User: The target is ribonuclease 3-like protein 2 from Quercus suber.

Target sequence: MPTNVGRLDFSFGLNKSFEIDGAKQKLHELCGKKKWPKPIYSLEKDEGPPQDKKYVSSVQIPTVDDILYIEGDEKSTVKEAQNSAASWIICALQESNYL

Starting nanobody sequence: DVQLVESGGGLVNPGGSLRLSCAASGRTFSTNTMGWFRQAPGKEREFVVAISYNGKTKDAVSLEGRFTISRDNAKNTVYLQINSLRPEDTAVYYCASASPFLQRSYSEVSGYDYWGQGTLVTVSS

Modelled complex:
């Protein structure tokens, strides 16, 4: 969770990541409650040799008023990359007036 | 509502260093890209450096790494460390914040939604 949601993972000036377990499912449910379209994931990075793959996923939510967009952290699997993107956009929604 | 307030500007000697701060209020910006821009007398506002929510930075190549950005999300604050100050660095320095909407160019003024009022840095000759 970000610094404003009860766990202080962001006391830093350097790269730091966080993850929400089941973030893709949580984001899907959030979009359903808000009557938003399903989140759209795109693979922004797919690099490296088979034993050291580096993936970055983005997630996009075309709401009524805005297109929300965030890229997640670099991960070794696509599933982890998508979960990272979902985690970050949930945090952004919590920091904004969308929730 | 949302405010960005820069501080730490002043008069400094050439070759010196200065640390600027940008305190955010009204909401937390942990998921925003934060940037520093500057505007010298008679010139357009120009990009200095930016830091993404995940810590990735980008700086203006012409500034040769003399400007370092950092962020402290617990304090909702962003810093600009300026080293090896030159008279050409005299400018009003602005902090800016960009919400995570649509992919943007964070090296351009148009990429940012919120702006501070600026803090003046004067490098003596």
């Amino acid at each position: 969770m970000p610094t404003n949601v009860g766990r202080l993972d962001f006391s830093f000036g350097l790269n730091k990541s966080f993850e929400i377990d089941g973030a893709k499912q949580k984001l899907h449910e959030l979009c359903g409650k808000k009557k938003w379209p399903k989140p759209i994931y795109s693979l922004e990075k797919d690099e490296g040799p088979p034993q050291d793959k580096k993936y970055v996923s983005s997630v996009q939510i075309p709401t009524v008023d805005d297109i929300l967009y965030i890229e997640g952290d670099e991960k070794s699997t696509v599933k982890e990359a998508q979960n990272s993107a979902a985690s970050w956009i949930i945090c952004a929604l919590q920091e904004s007036n969308y929730l | 509502d949302v405010q960005l307030v820069e501080s730490g500007g002043g008069l400094v000697n050439p070759g010196g260093s200065l640390r600027l701060s940008c305190a955010a209020s009204g909401r937390t910006f942990s998921t925003n890209t934060m940037g520093w821009f500057r505007q010298a007398p008679g010139k357009e506002r120009e990009f200095v450096v930016a830091i993404s929510y995940n810590g990735k930075t980008k700086d203006a190549v012409s500034l040769e790494g003399r400007f370092t950005i950092s962020r402290d999300n617990a304090k909702n604050t962003v810093y600009l460390q300026i080293n090896s100050l030159r008279p050409e660095d005299t400018a009003v320095y602005y902090c800016a914040s960009a919400s995570p909407f649509l992919q943007r160019s964070y090296s351009e003024v148009s990429g940012y939604d919120y702006w501070g009022q600026g803090t003046l840095v004067t490098v003596s000759s």

Expert: Every structure and every effect on binding described here comes from a predictive model, not from measurement.

User: Numbering each chain sequentially, what does Y53->I/N54->D/G55->D do in the nanobody's CDR2?

Expert: The starting design has no reliable pose, so these residues have no assignable contacts. The new design underperforms in silico. It also lacks a reliable pose, leaving no structural explanation, and the parent sequence stays.

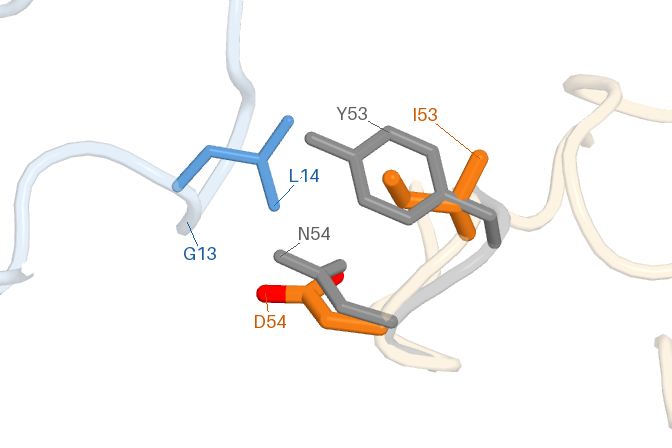
Y53->I/N54->D near target G13 and L14, with the old binder laid onto the new pose, old side chains gray, new ones orange and target residues blue. In every panel, a dashed line is a polar contact in that particular model; the text counts only contacts that most of the models share.

User: What about G55->R/F101->K, in CDR2 and CDR3 of that same unplaced parent?

Expert: Predicted affinity is higher, and this becomes the parent sequence. R55 lies against target N15 and hydrogen-bonds to it, while K101 forms a salt bridge with target D66. Either polar anchor could help settle the pose.

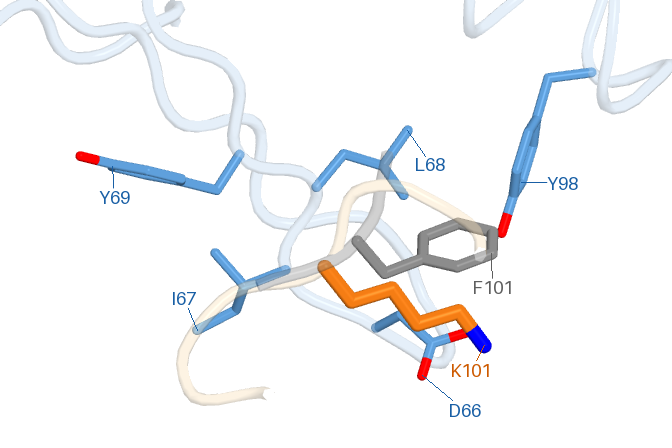
F101->K beside target D66, L68 and Y69.

User: Next is F29->V/S30->Y/R55->L. In CDR1, F29 grazes target E95, and S30 hydrogen-bonds to it through backbone and side chain. R55 holds target N15.

Expert: This design is far less likely to bind, by the model. No dependable pose remains, plausibly because leucine cannot replace arginine's hydrogen bond and tyrosine is too bulky for serine's place.

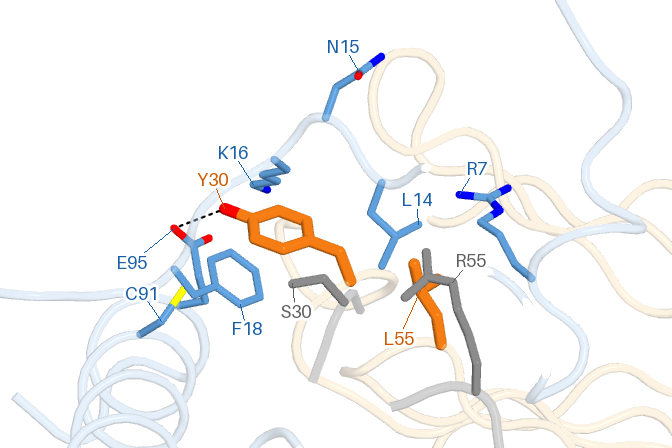
S30->Y/R55->L near target N15, K16 and E95.

User: And Y53->H/K101->F/S105->P? Y53 rests on target I70 and W88 and bonds to the E71 backbone, K101 pairs with target D66, and S105 in CDR3 has no stable contact.

Expert: It outperforms in silico and becomes the parent sequence. The pose shifts, and R55 loses its bond to target N15. H53 keeps tyrosine's contacts and also leans on E71, while P105 stays off the target. The restored F101 settles against target L68, A92, L93 and Y98. Covering that hydrophobic patch may be worth more than the salt bridge, though the mutations are not separated.

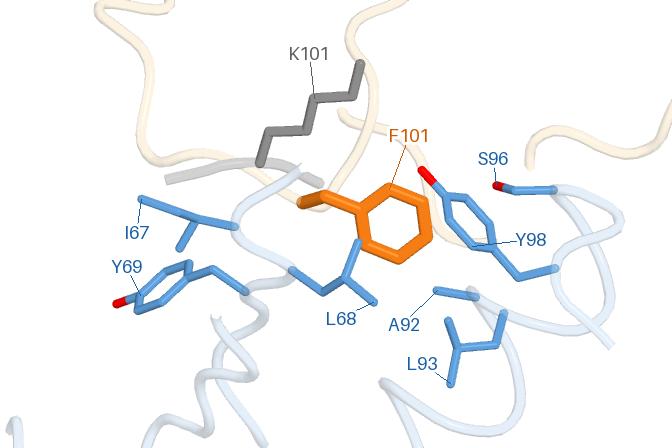
K101->F among target L68, A92, L93 and Y98.

User: What about K58->E/Q103->T? K58 in CDR2 makes no lasting contact, and Q103 in CDR3 only brushes target Y69.

Expert: The pair is predicted to boost binding and is carried forward. Neither new residue holds the target, but F101 now reaches Y69. A shorter neighbor may give its ring room.

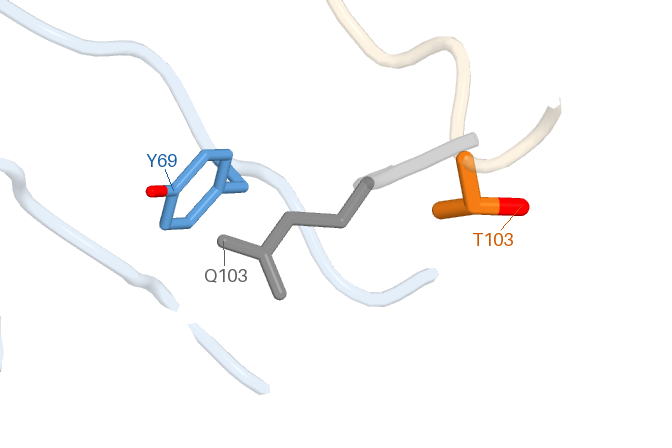
Q103->T near target Y69.

User: Then T28->K/S110->E? T28 in CDR1 sits against target E95, and S110 in CDR3 has no regular partner.

Expert: Predicted affinity rises, making this the parent sequence. K28 still sits against E95, and E110 has no partner either. A positive charge near the glutamate may help, but no salt bridge appears, so the contacts leave the gain unexplained.

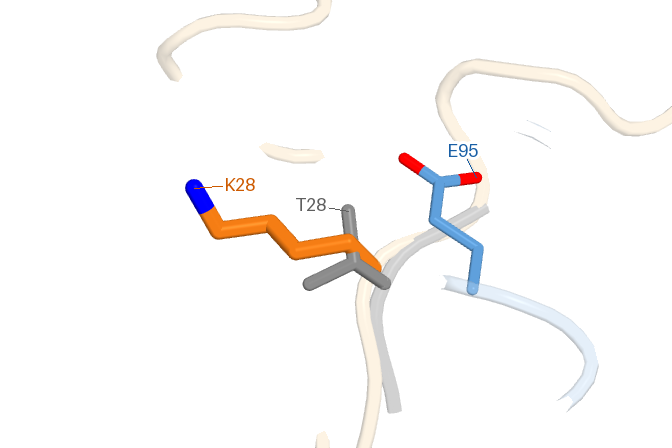
T28->K beside target E95.

User: What does K28->T/Y106->A do? K28 touches target E95, while Y106 in CDR3 has no consistent contact.

Expert: It underperforms in silico, even though T28 adds a hydrogen bond to E95. A106 stays off the target. Losing the charge, or tyrosine's support of the loop, could be responsible.

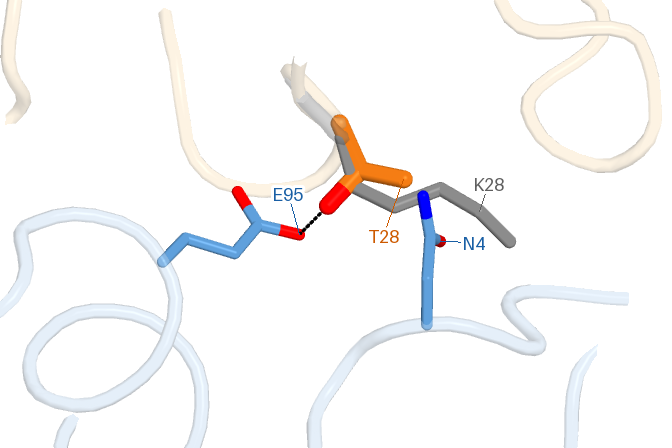
K28->T near target N4 and E95.

User: And K28->T/G111->A, pairing that change beside target E95 with a noncontacting CDR3 glycine?

Expert: Predicted affinity is lower. T28 still touches E95, and A111 makes no stable contact. F101 gains target S96 while P100 loses target A92, suggesting a small rearrangement of CDR3.

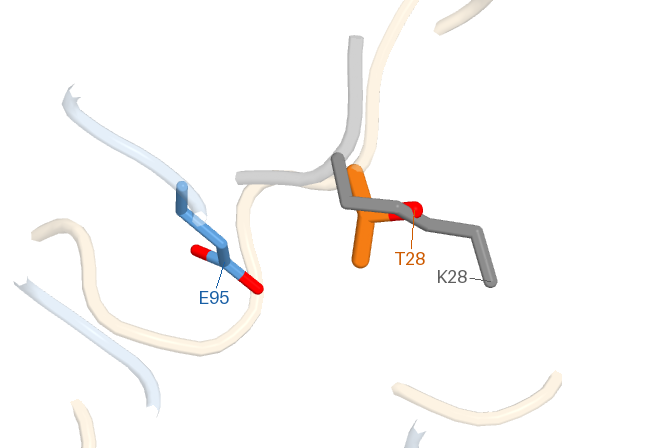
K28->T beside target E95.

User: How about K28->T/N32->S? N32 in CDR1, unlike K28, has no lasting hold on the target.

Expert: The model makes this design less likely to bind. T28 stays against target E95, and S32 just grazes it. The recurring threonine is a suspect, but it never appears as the only mutation.

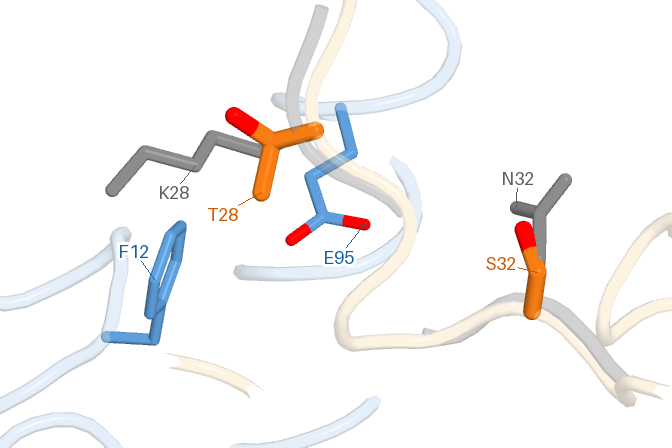
K28->T/N32->S near target F12 and E95.

User: Next is R27->N/F101->Y. R27 in CDR1 bonds to the target's E95 backbone, and F101 nestles among target L68, Y69, I89, A92, L93 and Y98.

Expert: Predicted affinity is much lower. N27 scarcely reaches E95, and K28 loses it. Y101 hydrogen-bonds to S96 and the backbones of Y69, A92 and L93, but retains packing only on L68 and A92. Polar bonds seem a poor trade for hydrophobic contact here, although the lost arginine may also matter.

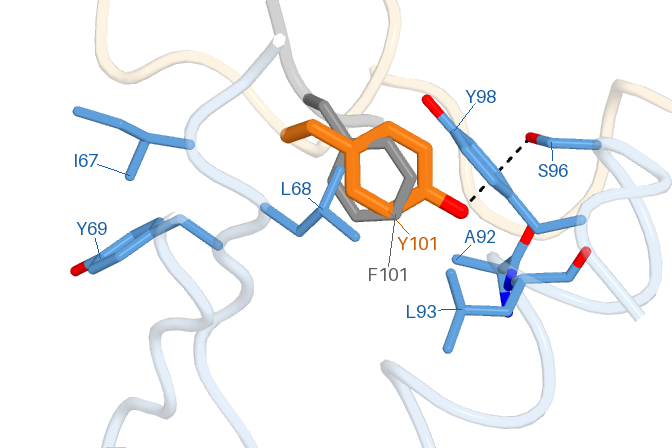
F101->Y among target L68, Y69, A92, L93 and S96.

User: What about T31->S/H53->Y? T31 in CDR1 fits against target W88, C91, A92 and E95, hydrogen-bonding to E95. H53 contacts target I70, W88 and the E71 backbone.

Expert: These are predicted to diminish binding. S31 keeps the bonds but loses packing on W88 and E95, probably for want of threonine's methyl. Y53 matches histidine's contacts, yet the pose moves, breaking binder N54's bond to the target G72 backbone and binder K56's salt bridge with E71.

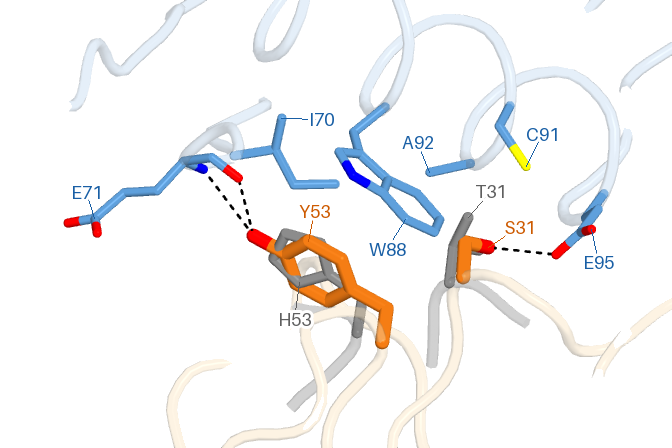
T31->S/H53->Y near target I70, E71, W88 and E95.

User: And K28->T/N32->S/Y106->A together? Of these, only K28 contacts the target, at E95.

Expert: The combination underperforms in silico. T28 touches E95, S32 skims it, and A106 has no partner. F101 trades target Y69 for S96, which may loosen its fit.

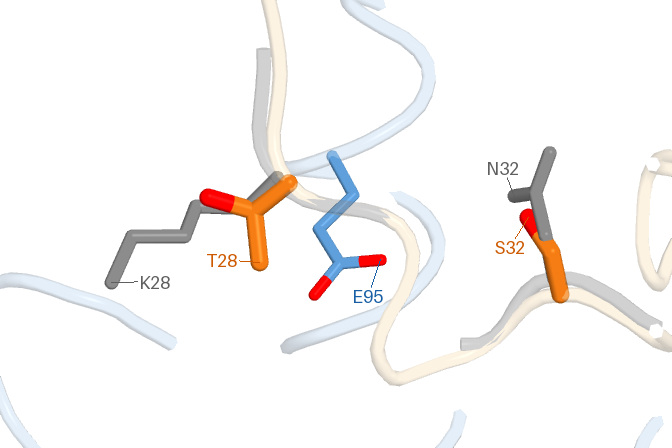
K28->T/N32->S beside target E95.

User: What does S30->T/P100->F do? S30 touches target F12 and bonds to E95, while P100 in CDR3 rests on target A92.

Expert: Predicted affinity falls. T30 keeps the bonds but loses F12. F100 contacts target L68, A92 and the Y69 backbone, but the pose shifts and F101 loses Y69, I89 and A92. The neighboring rings probably compete for one patch.

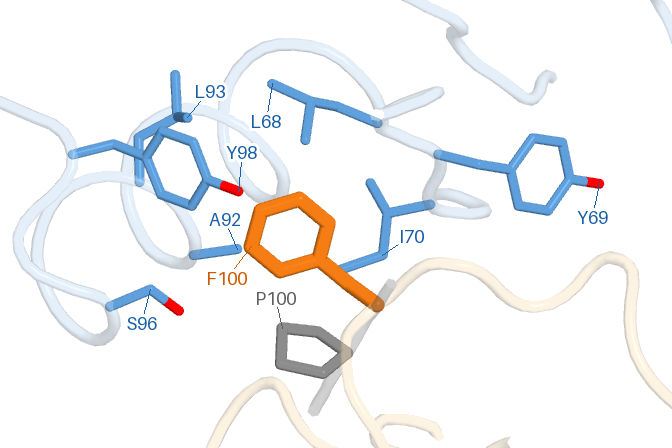
P100->F near target L68, Y69 and A92.

User: How about R27->S/F101->L, replacing the bond to the target's E95 backbone and the ring in the hydrophobic patch?

Expert: It underperforms by a wide margin in silico. S27 has no stable contact. L101 retains target I89, A92, L93 and Y98 and bonds to the Y69 backbone, but loses packing on L68 and Y69. In the shifted pose, S30 and T31 lose their backbone bonds to E95. Both replacements may be too short.

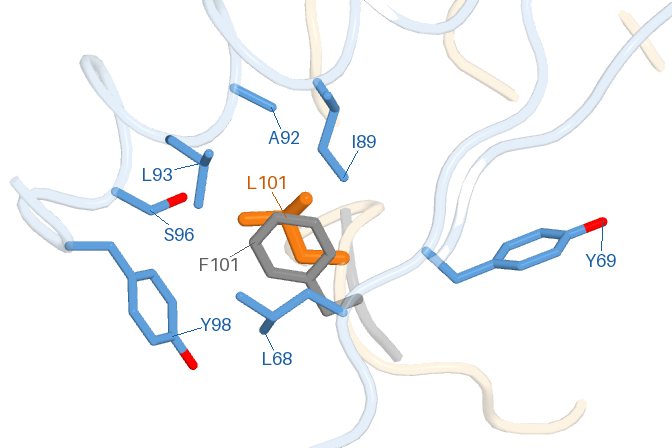
F101->L among target L68, Y69, I89, L93 and Y98.

User: And H53->I/F101->W? H53 spans target I70, E71 and W88, and F101 occupies the hydrophobic patch.

Expert: This design is much less likely to bind, by the model, and has no trustworthy pose. Isoleucine's side chain cannot hydrogen-bond, and tryptophan may be oversized, but neither cause is isolated.

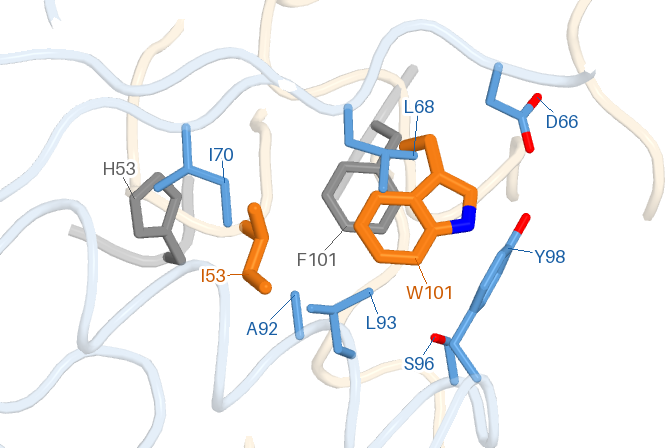
H53->I/F101->W near target L68, I70, A92 and Y98.

User: What about K28->L/F29->W/T31->Y? K28 touches target E95, F29 grazes it, and T31 bonds to it while resting on the helix.

Expert: Predicted affinity drops sharply. L28 still touches E95, W29 has no stable contact, and Y31 adds target F18. However, the pose shifts, and positions 27, 30 and 31 lose their hydrogen bonds to E95. The added bulk likely pries CDR1 out of place.

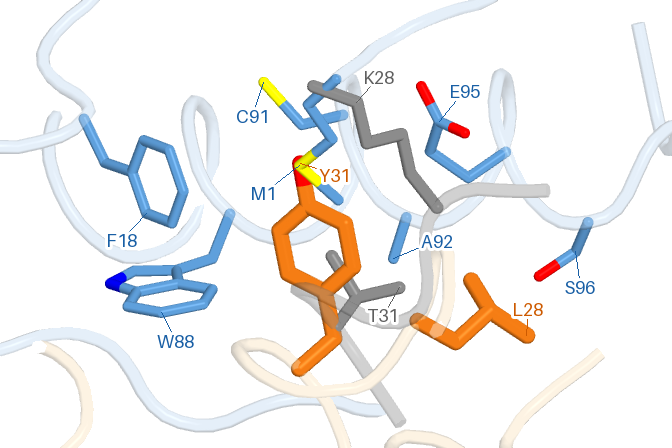
K28->L/T31->Y near target F18, W88 and E95.

User: Then K28->E/H53->E/R55->W? K28 meets target E95, H53 bonds to the E71 backbone, and R55 now only brushes target N15 and K16.

Expert: These are predicted to diminish binding greatly, and no reliable pose emerges. The new glutamates would sit near target E95 and E71, so repulsion is plausible. Tryptophan's share is unclear.

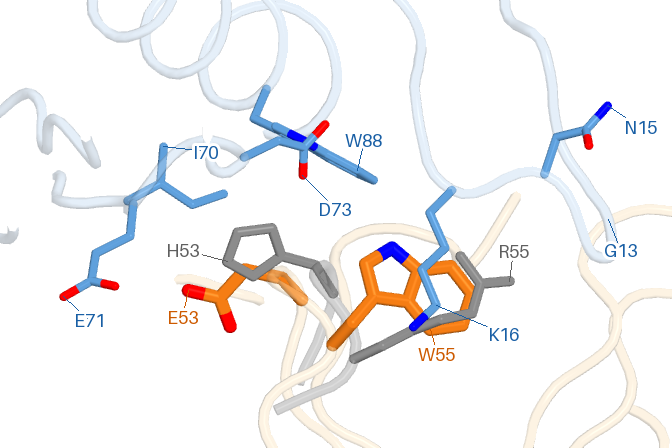
H53->E/R55->W near target N15, K16, E71 and W88, with the variant laid onto the earlier design's pose.

User: And R27->K/S30->G/H53->M? R27 and S30 bond to target E95, and H53 to the E71 backbone.

Expert: It strongly underperforms in silico. K27 and G30 lose steady contact, while M53 rests on target W88 and A92 without the E71 bond. The pose shifts, also costing T31 its backbone bond to E95. Keeping the charge at 27 apparently cannot offset these losses.

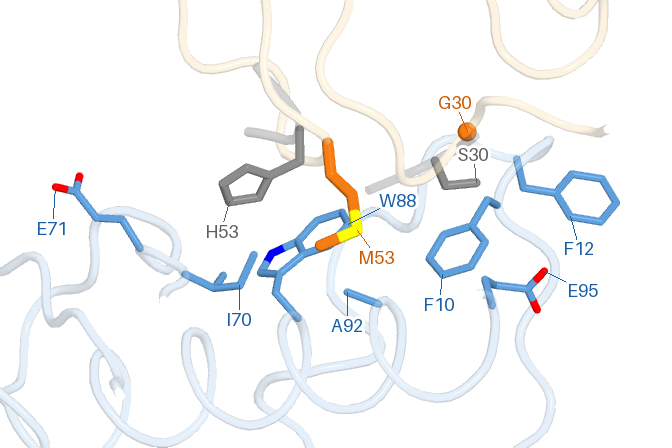
S30->G/H53->M near target F12, E71, W88 and E95.

User: Which design is best overall?

Expert: The parent sequence formed by T28->K/S110->E. It has a confident predicted interface and far outperforms the start in silico, carrying T28->K/Y53->H/G55->R/K58->E/Q103->T/S105->P/S110->E.

Final sequence: DVQLVESGGGLVNPGGSLRLSCAASGRKFSTNTMGWFRQAPGKEREFVVAISHNRKTEDAVSLEGRFTISRDNAKNTVYLQINSLRPEDTAVYYCASASPFLTRPYSEVEGYDYWGQGTLVTVSS

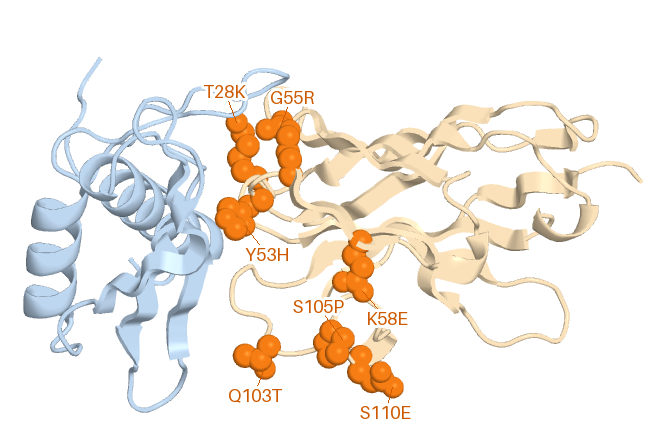
The final complex, with the target pale blue, the binder pale orange and side chains that differ from the start as orange spheres.

User: What does this target want from a binder?

Expert: The predictions favor a CDR1 that hydrogen-bonds to target E95, using arginine at 27 and small hydroxyl residues at 30 and 31, with threonine's methyl against the helix. Lysine at 28 is tentatively preferred.

In CDR2, they favor histidine at 53, a compact polar ring that covers target I70 and W88 and bonds to the E71 backbone. Binder N54 and K56 add links to target G72 and E71, and framework N73 touches target F12. In CDR3, they favor a compact proline at 100 and phenylalanine at 101, spanning the hydrophobic patch between the target's strand and helix.

The predictions disfavor bulky residues at 30, 31 and 100, acids facing target E71 or E95, and trading F101's packing for polar bonds. Because the mutations come in groups, each single-position preference remains an inference.